# Minibinder variants against an expansin-like EG45 domain

The target was an expansin-like EG45 domain-containing protein from leotiomyceta.

Target sequence: MLTILPFTAFLGLAAAQTYKASFTKYGAGDSFGSPNCNTKTAACGFYTQPGYSAAVSQNLFGVGPGAGAGPACGTCWKVTANTDSSGNRLSNAGNSIVVQVNNLCPAQGNPLCSQNGLSGTNQYGTNVNFDLCSDSGAAGALFGNSGVGLAVGTATKVSCS

Starting minibinder: NKGKYKMKFKDVDELYEEAEEVYKEEKLPPDIQHEINQTIYLMDVAGFTPEQIMEHLIKRFNI

Modelled complex:
Amino acid sequence: MLTILPFTAFLGLAAAQTYKASFTKYGAGDSFGSPNCNTKTAACGFYTQPGYSAAVSQNLFGVGPGAGAGPACGTCWKVTANTDSSGNRLSNAGNSIVVQVNNLCPAQGNPLCSQNGLSGTNQYGTNVNFDLCSDSGAAGALFGNSGVGLAVGTATKVSCS
Amino acid sequence: NKGKYKMKFKDVDELYEEAEEVYKEEKLPPDIQHEINQTIYLMDVAGFTPEQIMEHLIKRFNI
Repeated sequence: MLTILPFTAFLGLAAAQTYKASFTKYGAGDSFGSPNCNTKTAACGFYTQPGYSAAVSQNLFGVGPGAGAGPACGTCWKVTANTDSSGNRLSNAGNSIVVQVNNLCPAQGNPLCSQNGLSGTNQYGTNVNFDLCSDSGAAGALFGNSGVGLAVGTATKVSCS
Repeated sequence: NKGKYKMKFKDVDELYEEAEEVYKEEKLPPDIQHEINQTIYLMDVAGFTPEQIMEHLIKRFNI
């Protein structure tokens, strides 16, 4: 059966790799020695990559706090910011960067990261949240001079290189 | 404004509860609420005590 190769096509469920996403920021060390978000203490256990990193909502990350690395660790995503939290177009709408997932945004205490599965949504109607690590430069690169700390747009899985 | 916030905690879960009360009372915008909660997570994983984290939140977020 497998016959006429309907199966060769099955490798490509890739269309499901674009999500409506919200974007926030975290990190940025302070004079009290707070941990920066681009360090080995990230849930995925690595920071050796130059470039932008993000934590992702627990539904995408795949495990909860204290469980270490999840299936999303090391994956790369083209993230595109389009609107603010009210749905108004950003001054830099369409701005995009590529981030590598290295950390968890836990569902507990984080409504933006508590979606029920990848078809569920948060209060902004997005399936996932990417929390951009400020210490990696990701928050500054995506938000630019838009003046927001929360944006809505898309996240598309891409090759890391 | 340390005087208006709980500064002693049994565990990090009590800290998350207090932080939620703080940003509800202060009417903080959702992006700041999220940043506070992710800061709690980051510092807890790094081995800071709930008291150290709360002192940090007050200073960093000016609450």

All structures and outcomes here were computed, and no binding was measured.

## 1. E35A/R60S

The starting design served as the current lead, but it had no reliable bound pose, so binder Glu35 (helix 2) and Arg60 (helix 3) had no known partners. When E35A/R60S was introduced, predicted binding weakened. Two charged side chains had become small and neutral, and the placement remained uncertain.

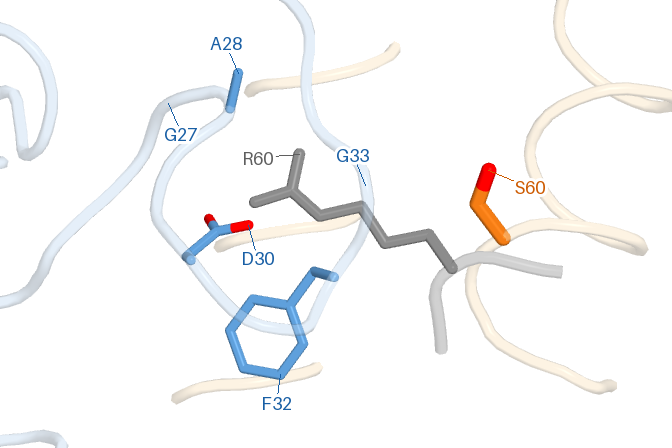
R60S near target Asp30 and Phe32, with the old side chain gray, the new one orange and target residues blue. Dashes in these pictures mark polar contacts in a single prediction; the text follows the consensus of the predictions, so the two can differ.

## 2. Y41E/V45M

Binder Tyr41 and Val45, a turn apart on helix 2, had no established contacts. Given Y41E/V45M, the binder was expected to bind worse. An aromatic ring had given way to an acid and a branched side chain to a flexible one, but no dependable pose showed which mattered.

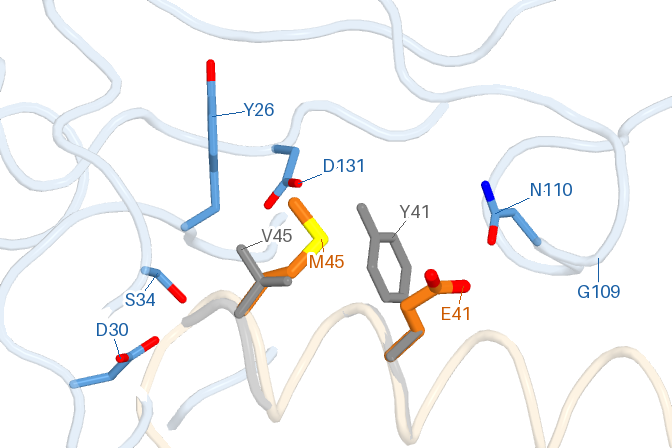
Y41E/V45M with target Tyr26, Asn110 and Asp131, the old binder overlaid on the new pose.

## 3. P30R

Binder Pro30 lay at the start of helix 2, without identifiable partners. With P30R, the modelled complex seemed more loosely bound. Its geometry stayed unresolved, though proline often suits a helix's first turn and that benefit may have been lost.

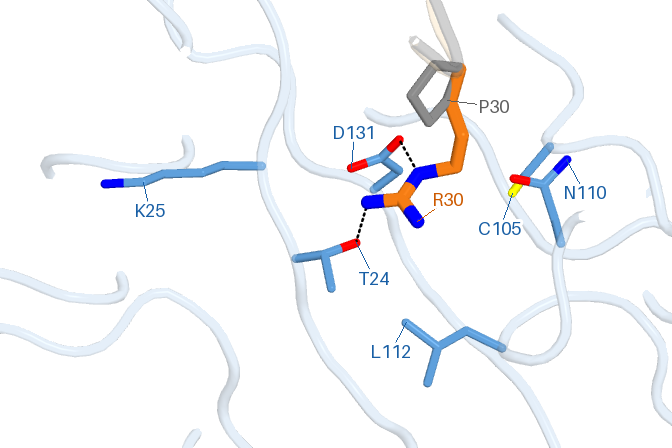
P30R with target Thr24, Lys25 and Leu112, the old binder overlaid on the new pose.

## 4. Y23F

No contacts could be assigned to binder Tyr23 in helix 1. The Y23F variant looked, in prediction, neither better nor worse than the current lead. Removing the hydroxyl while keeping the ring did not settle the pose.

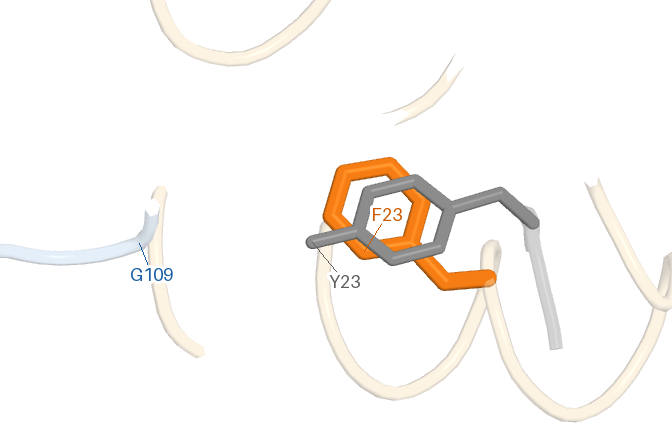
Y23F near target Gly109.

## 5. E35Y/Q38E

Binder Glu35 and Gln38 shared a face of helix 2, their partners unknown. With E35Y/Q38E in place, the binder was predicted to underperform the current lead. The pair added a ring and moved a negative charge one turn along, but gave no trustworthy contacts to explain the decline.

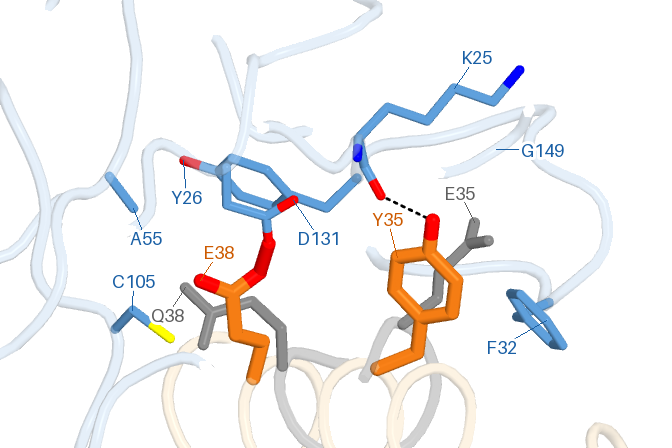
E35Y/Q38E with target Lys25, Tyr26 and Asp131.

## 6. K59R

Binder Lys59 in helix 3 had no defined contacts. When K59R was introduced, computed binding was essentially unchanged. The mutation kept a long, positive side chain, and the docking remained ambiguous.

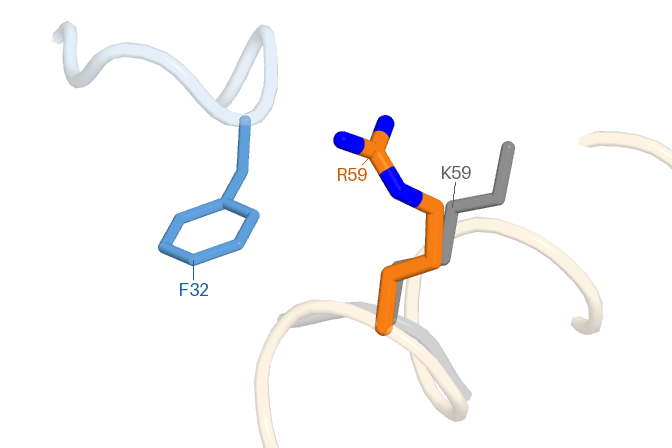
K59R near target Phe32.

## 7. A19M/H34D

Neither binder Ala19 (helix 1) nor His34 (helix 2) could be placed against the target. Given A19M/H34D, the binder was expected to bind less well. The pose was still unreliable, and the effects of added bulk and added negative charge could not be separated.

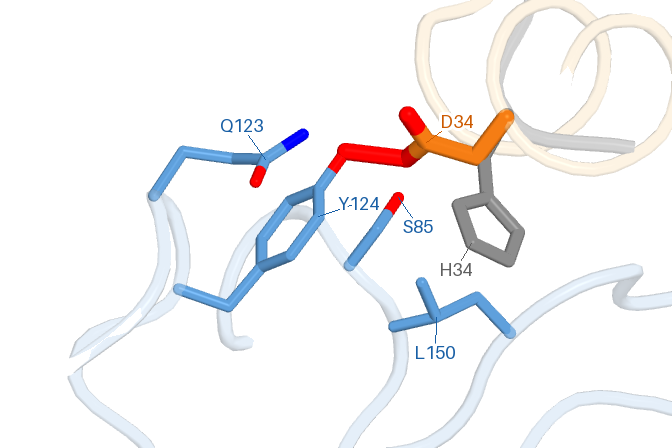
H34D with target Gln123, Tyr124 and Leu150, the old binder overlaid on the new pose.

## 8. P30K

Binder Pro30, at the head of helix 2, still lacked known partners. With P30K, the predicted complex seemed looser, and no clear pose emerged. Lysine and arginine had now both fared poorly here, perhaps through loss of proline's rigidity or because positive charge is unfavorable at a helix's amino end.

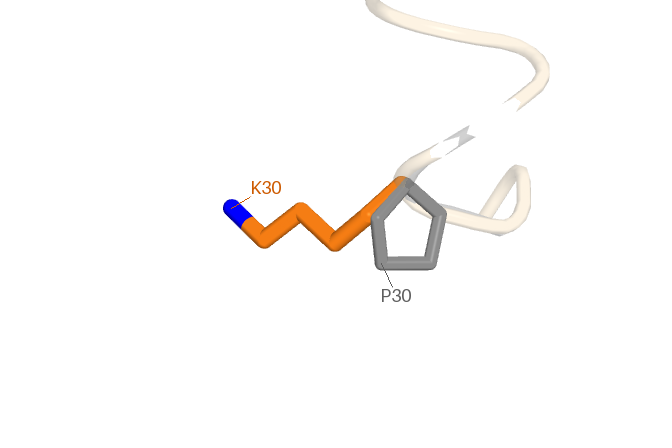
P30K, the old binder overlaid on the new pose, with no target residue close enough to draw.

## 9. D31N/M43R

Binder Asp31 and Met43 sat toward opposite ends of helix 2, with undetermined contacts. The D31N/M43R variant looked like a worse binder than the current lead in the model. Both mutations made the binder more positive, but without a credible pose the cause stayed open.

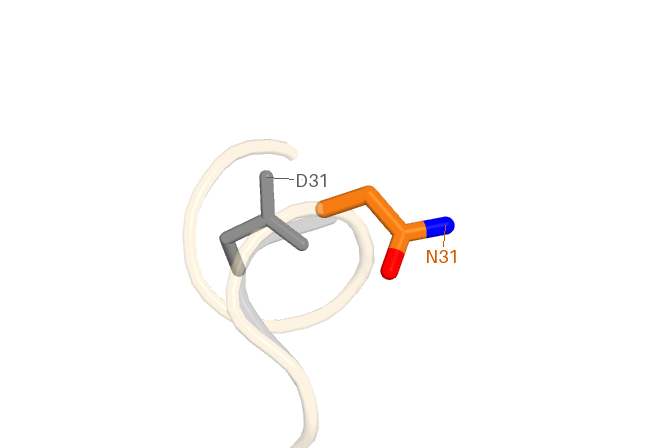
D31N, the old binder overlaid on the new pose, with no target residue within drawing range.

## 10. D31Y/K59I

Binder Asp31 (helix 2) and Lys59 (helix 3) had no assignable partners. With D31Y/K59I in place, the binder was predicted to fall short of the current lead. Trading two charges for more hydrophobic side chains produced no definite interface.

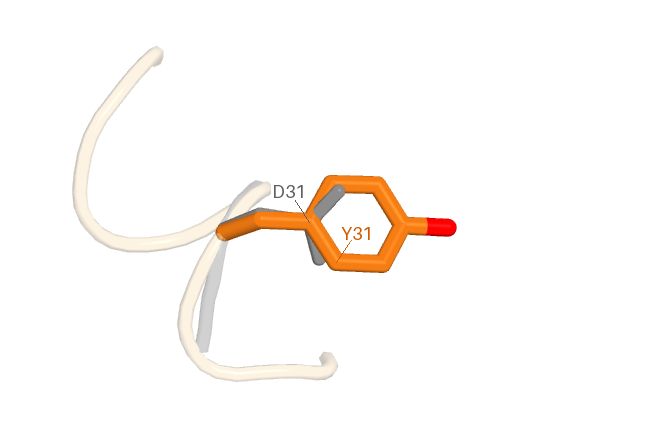
D31Y, the old binder overlaid on the new pose, with no target residue near enough to show.

## 11. Y41R/M43F

What binder Tyr41 and Met43 touched from helix 2 was unknown. When Y41R/M43F was introduced, modelled binding weakened, and the pose stayed uncertain. Both variants that put a charge at position 41 had declined, though each carried a second mutation.

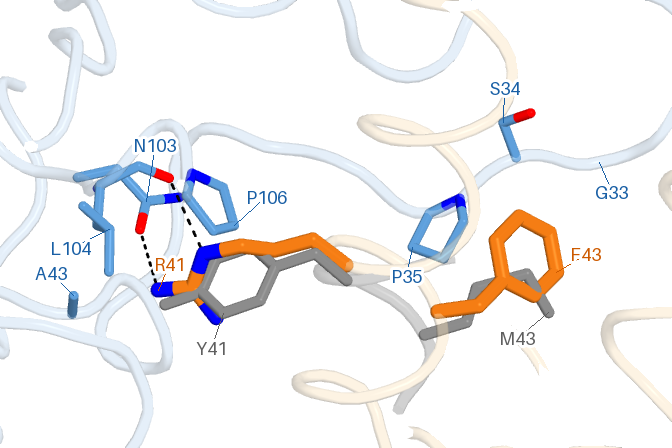
Y41R/M43F with target Pro35, Leu104 and Pro106.

## 12. D31P/L42Y

Binder Asp31 and Leu42, both in helix 2, had no established contacts. Given D31P/L42Y, the binder was expected to bind worse. No reliable placement showed whether the rigid proline or the larger ring was responsible.

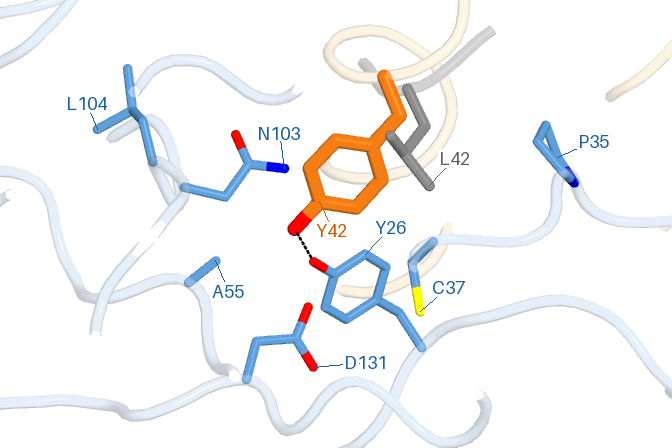
L42Y with target Tyr26, Asn103 and Leu104.

## 13. H34Q/L42D

Binder His34 and Leu42, two turns apart on helix 2, had no known partners. With H34Q/L42D, the predicted complex seemed far more tightly bound, and this variant became the current lead.

A well-defined pose appeared. Binder Gln34 lay against target Thr24, Asn110, Leu112 and Asp131, and hydrogen-bonded to Asp131. Binder Asp42 rested on target Tyr26 and hydrogen-bonded to Asn103. These polar contacts plausibly fixed the helix along the target's strands. Glutamine can donate a hydrogen bond to a carboxylate, which the aspartate tried earlier at 34 normally cannot, and Asp42 offered a compact acceptor unlike leucine or tyrosine. Neither mutation was tested alone, so the credit belonged to the pair.

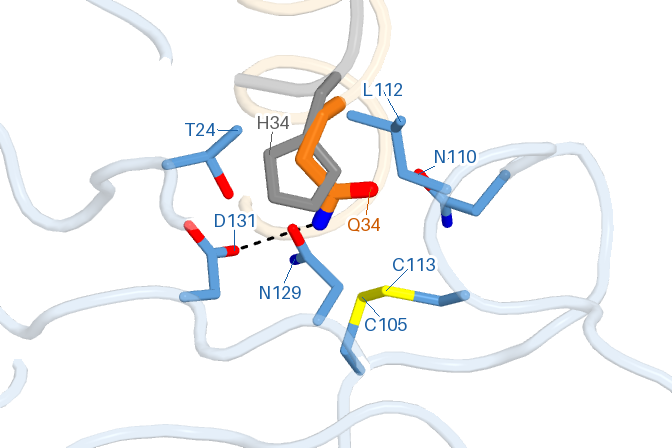
H34Q with target Thr24, Asn110, Leu112 and Asp131.

## 14. E35G

In the current lead, binder Glu35 in helix 2 formed a salt bridge with target Lys25. The E35G variant looked like a far worse binder in the prediction. The defined pose was lost. Glycine removed the charge pair and probably also loosened the helix right beside binder Gln34.

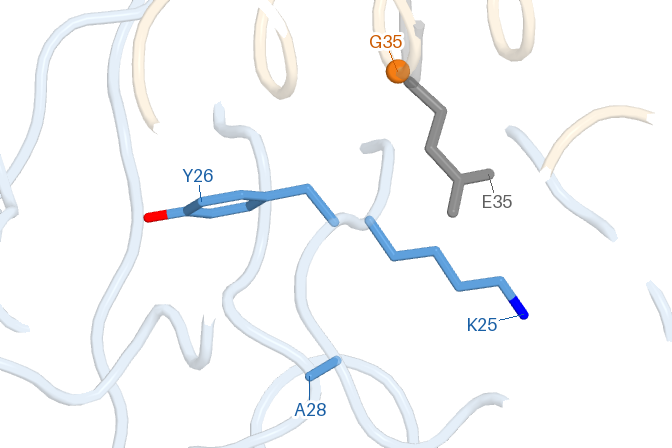
E35G with target Lys25, Tyr26 and Ala28.

## 15. E35Q

The same salt bridge, from binder Glu35 to target Lys25, was present before this mutation. With E35Q in place, the binder was predicted to underperform the current lead.

Gln35 only grazed target Lys25, and a new hydrogen bond from binder His56 to target Ser34 did not compensate. Glutamine keeps glutamate's size without its charge, so the charge itself seemed to matter. The decline was smaller than with glycine, consistent with glutamine better preserving the helix.

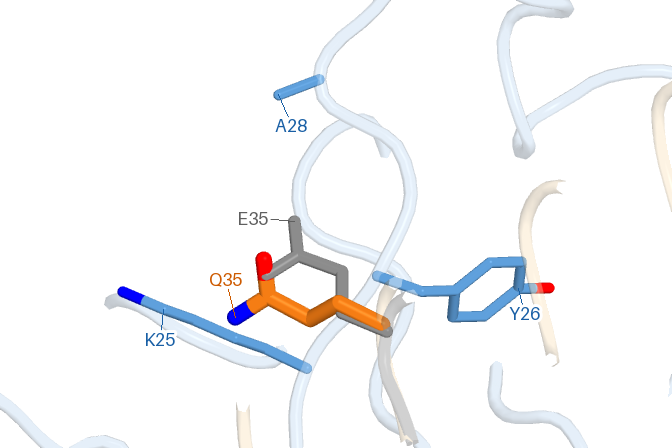
E35Q with target Lys25, Tyr26 and Ala28.

## 16. E20K/E55K

Binder Glu20 (helix 1) and Glu55 (helix 3) made no persistent contact with the target. When E20K/E55K was introduced, predicted binding improved, and the variant became the current lead.

Lys20 just brushed target Gly109, Lys55 made no lasting contact, and binder Asp42 lost its packing against target Tyr26. These contacts did not explain the gain. Reducing the binder's net negative charge may have helped, but neither mutation was isolated.

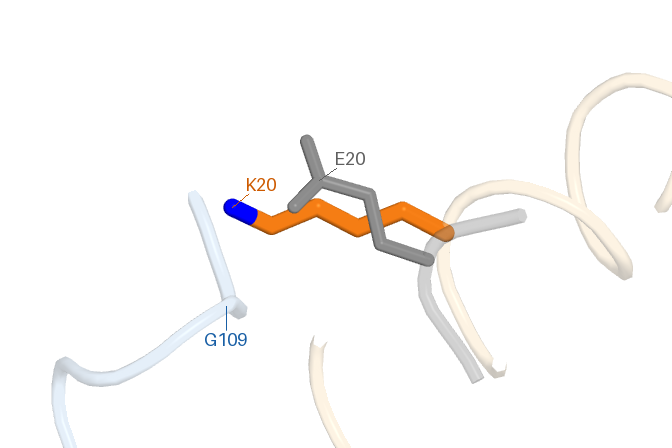
E20K near target Gly109.

## 17. N37G

Binder Asn37, midway along helix 2, hydrogen-bonded to the backbone of target Gly109 and leaned on Asn110. Given N37G, the binder was expected to bind better, and this variant became the current lead.

Gly37 scarcely touched those two residues, but other positions gained. Binder Tyr16 now met target Gly109, while binder Gln38 packed against target Cys105 and formed a hydrogen bond from its own backbone to Asn110. Removing the side chain probably let this target loop settle closer, outweighing the lost hydrogen bond and glycine's usual cost in a helix.

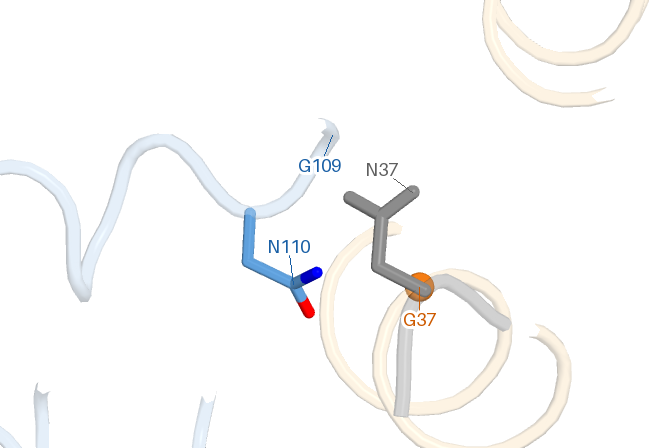
N37G with target Gly109 and Asn110.

## 18. R60W

Binder Arg60 in helix 3 lay against target Phe32 and hydrogen-bonded to Ser34. With R60W, the modelled complex seemed far more loosely bound.

Trp60 contacted target Phe32 and Gly33 and hydrogen-bonded to the Phe32 backbone, but the bond to Ser34 disappeared, as did binder His56's packing on that serine. Binder Glu35 now touched target Phe32 and Asp30, bringing two negative charges together. The rigid ring seemingly rearranged the fit against this loop, at a cost its own contacts could not repay.

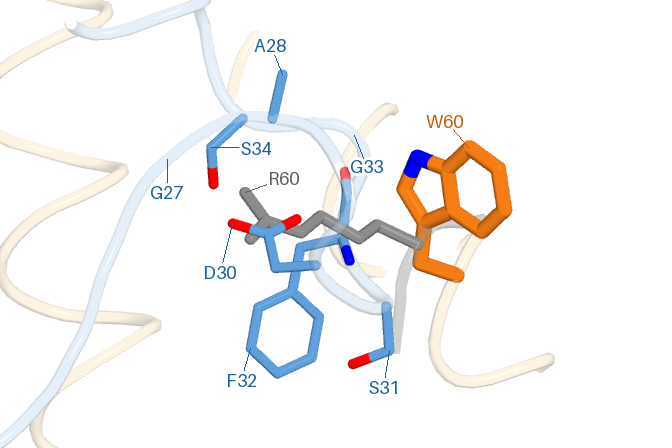
R60W with target Asp30, Phe32, Gly33 and Ser34.

## 19. Q38G/Y41R

Binder Gln38, central in helix 2, packed against target Tyr26, Cys105 and Asp131. It also hydrogen-bonded to the backbone of target Leu104 and, through its own backbone, to Asn110. Binder Tyr41 covered target Pro65, Leu104 and Pro106. The Q38G/Y41R variant looked, by prediction, like a far worse binder than the current lead.

No dependable pose remained. Glycine removed a well-connected side chain and put a second flexible residue beside Gly37, while arginine brought charge to a nonpolar patch. Either could have caused the loss.

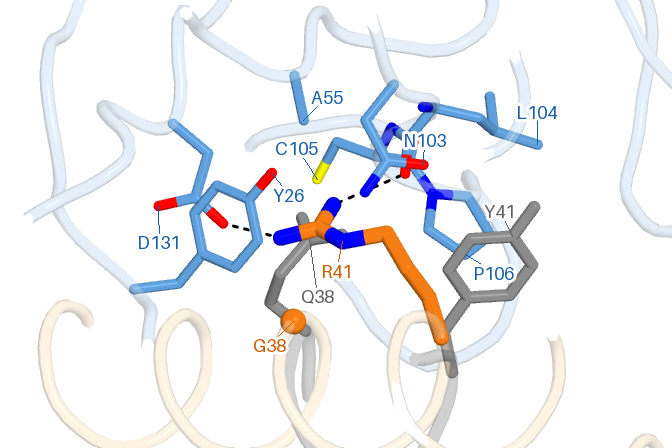
Q38G/Y41R with target Tyr26, Leu104, Cys105 and Pro106.

## What the predictions favor against this target

The best design was variant 17, carrying E20K/H34Q/N37G/L42D/E55K. Its interface was confidently modelled, and it was predicted to bind far better than the start.

Final sequence: NKGKYKMKFKDVDELYEEAKEVYKEEKLPPDIQQEIGQTIYDMDVAGFTPEQIMKHLIKRFNI

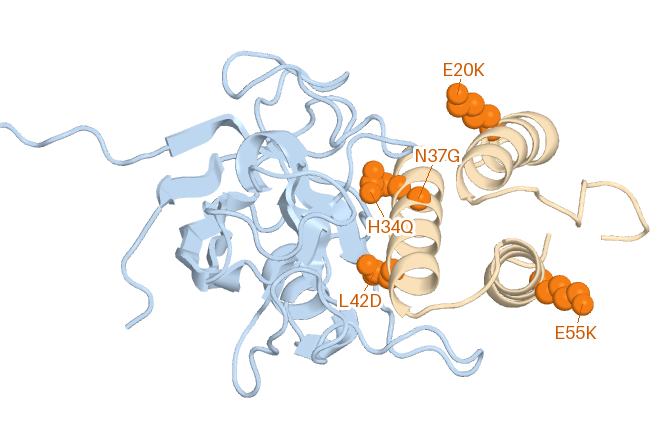
The final complex, with the target pale blue, the binder pale orange and side chains differing from the start as orange spheres.

The predictions favored a largely polar face on binder helix 2. Gln34 hydrogen-bonded to target Asn110 and Asp131, Gln38 reached the Leu104 backbone, and Asp42 bonded to Asn103 while again resting on Tyr26. Binder position 35 preferred an acid, apparently for target Lys25, although that salt bridge was not among the final model's contacts. Glycine did better than asparagine at binder position 37, beside target Gly109 and Asn110, and the ring of binder Tyr41 suited the nonpolar patch of target Pro65, Leu104 and Pro106.

On one flank, binder His56, Lys59 and Arg60 gathered around target Phe32, with the flexible, polar Arg60 bonding to Ser34. On the other, binder Asp13 and Tyr16 engaged target Gln108. Binder Asp31 and Met43 added contacts with target Gly149 and Pro35, respectively. Lysines at binder positions 20 and 55 were favored as a pair, for unclear reasons.

The predictions argued against neutralizing binder position 35, placing tryptophan at 60, or giving up Gln38 and Tyr41 together. Basic replacements for binder Pro30 also fared poorly, though they were tried only before a reliable pose existed.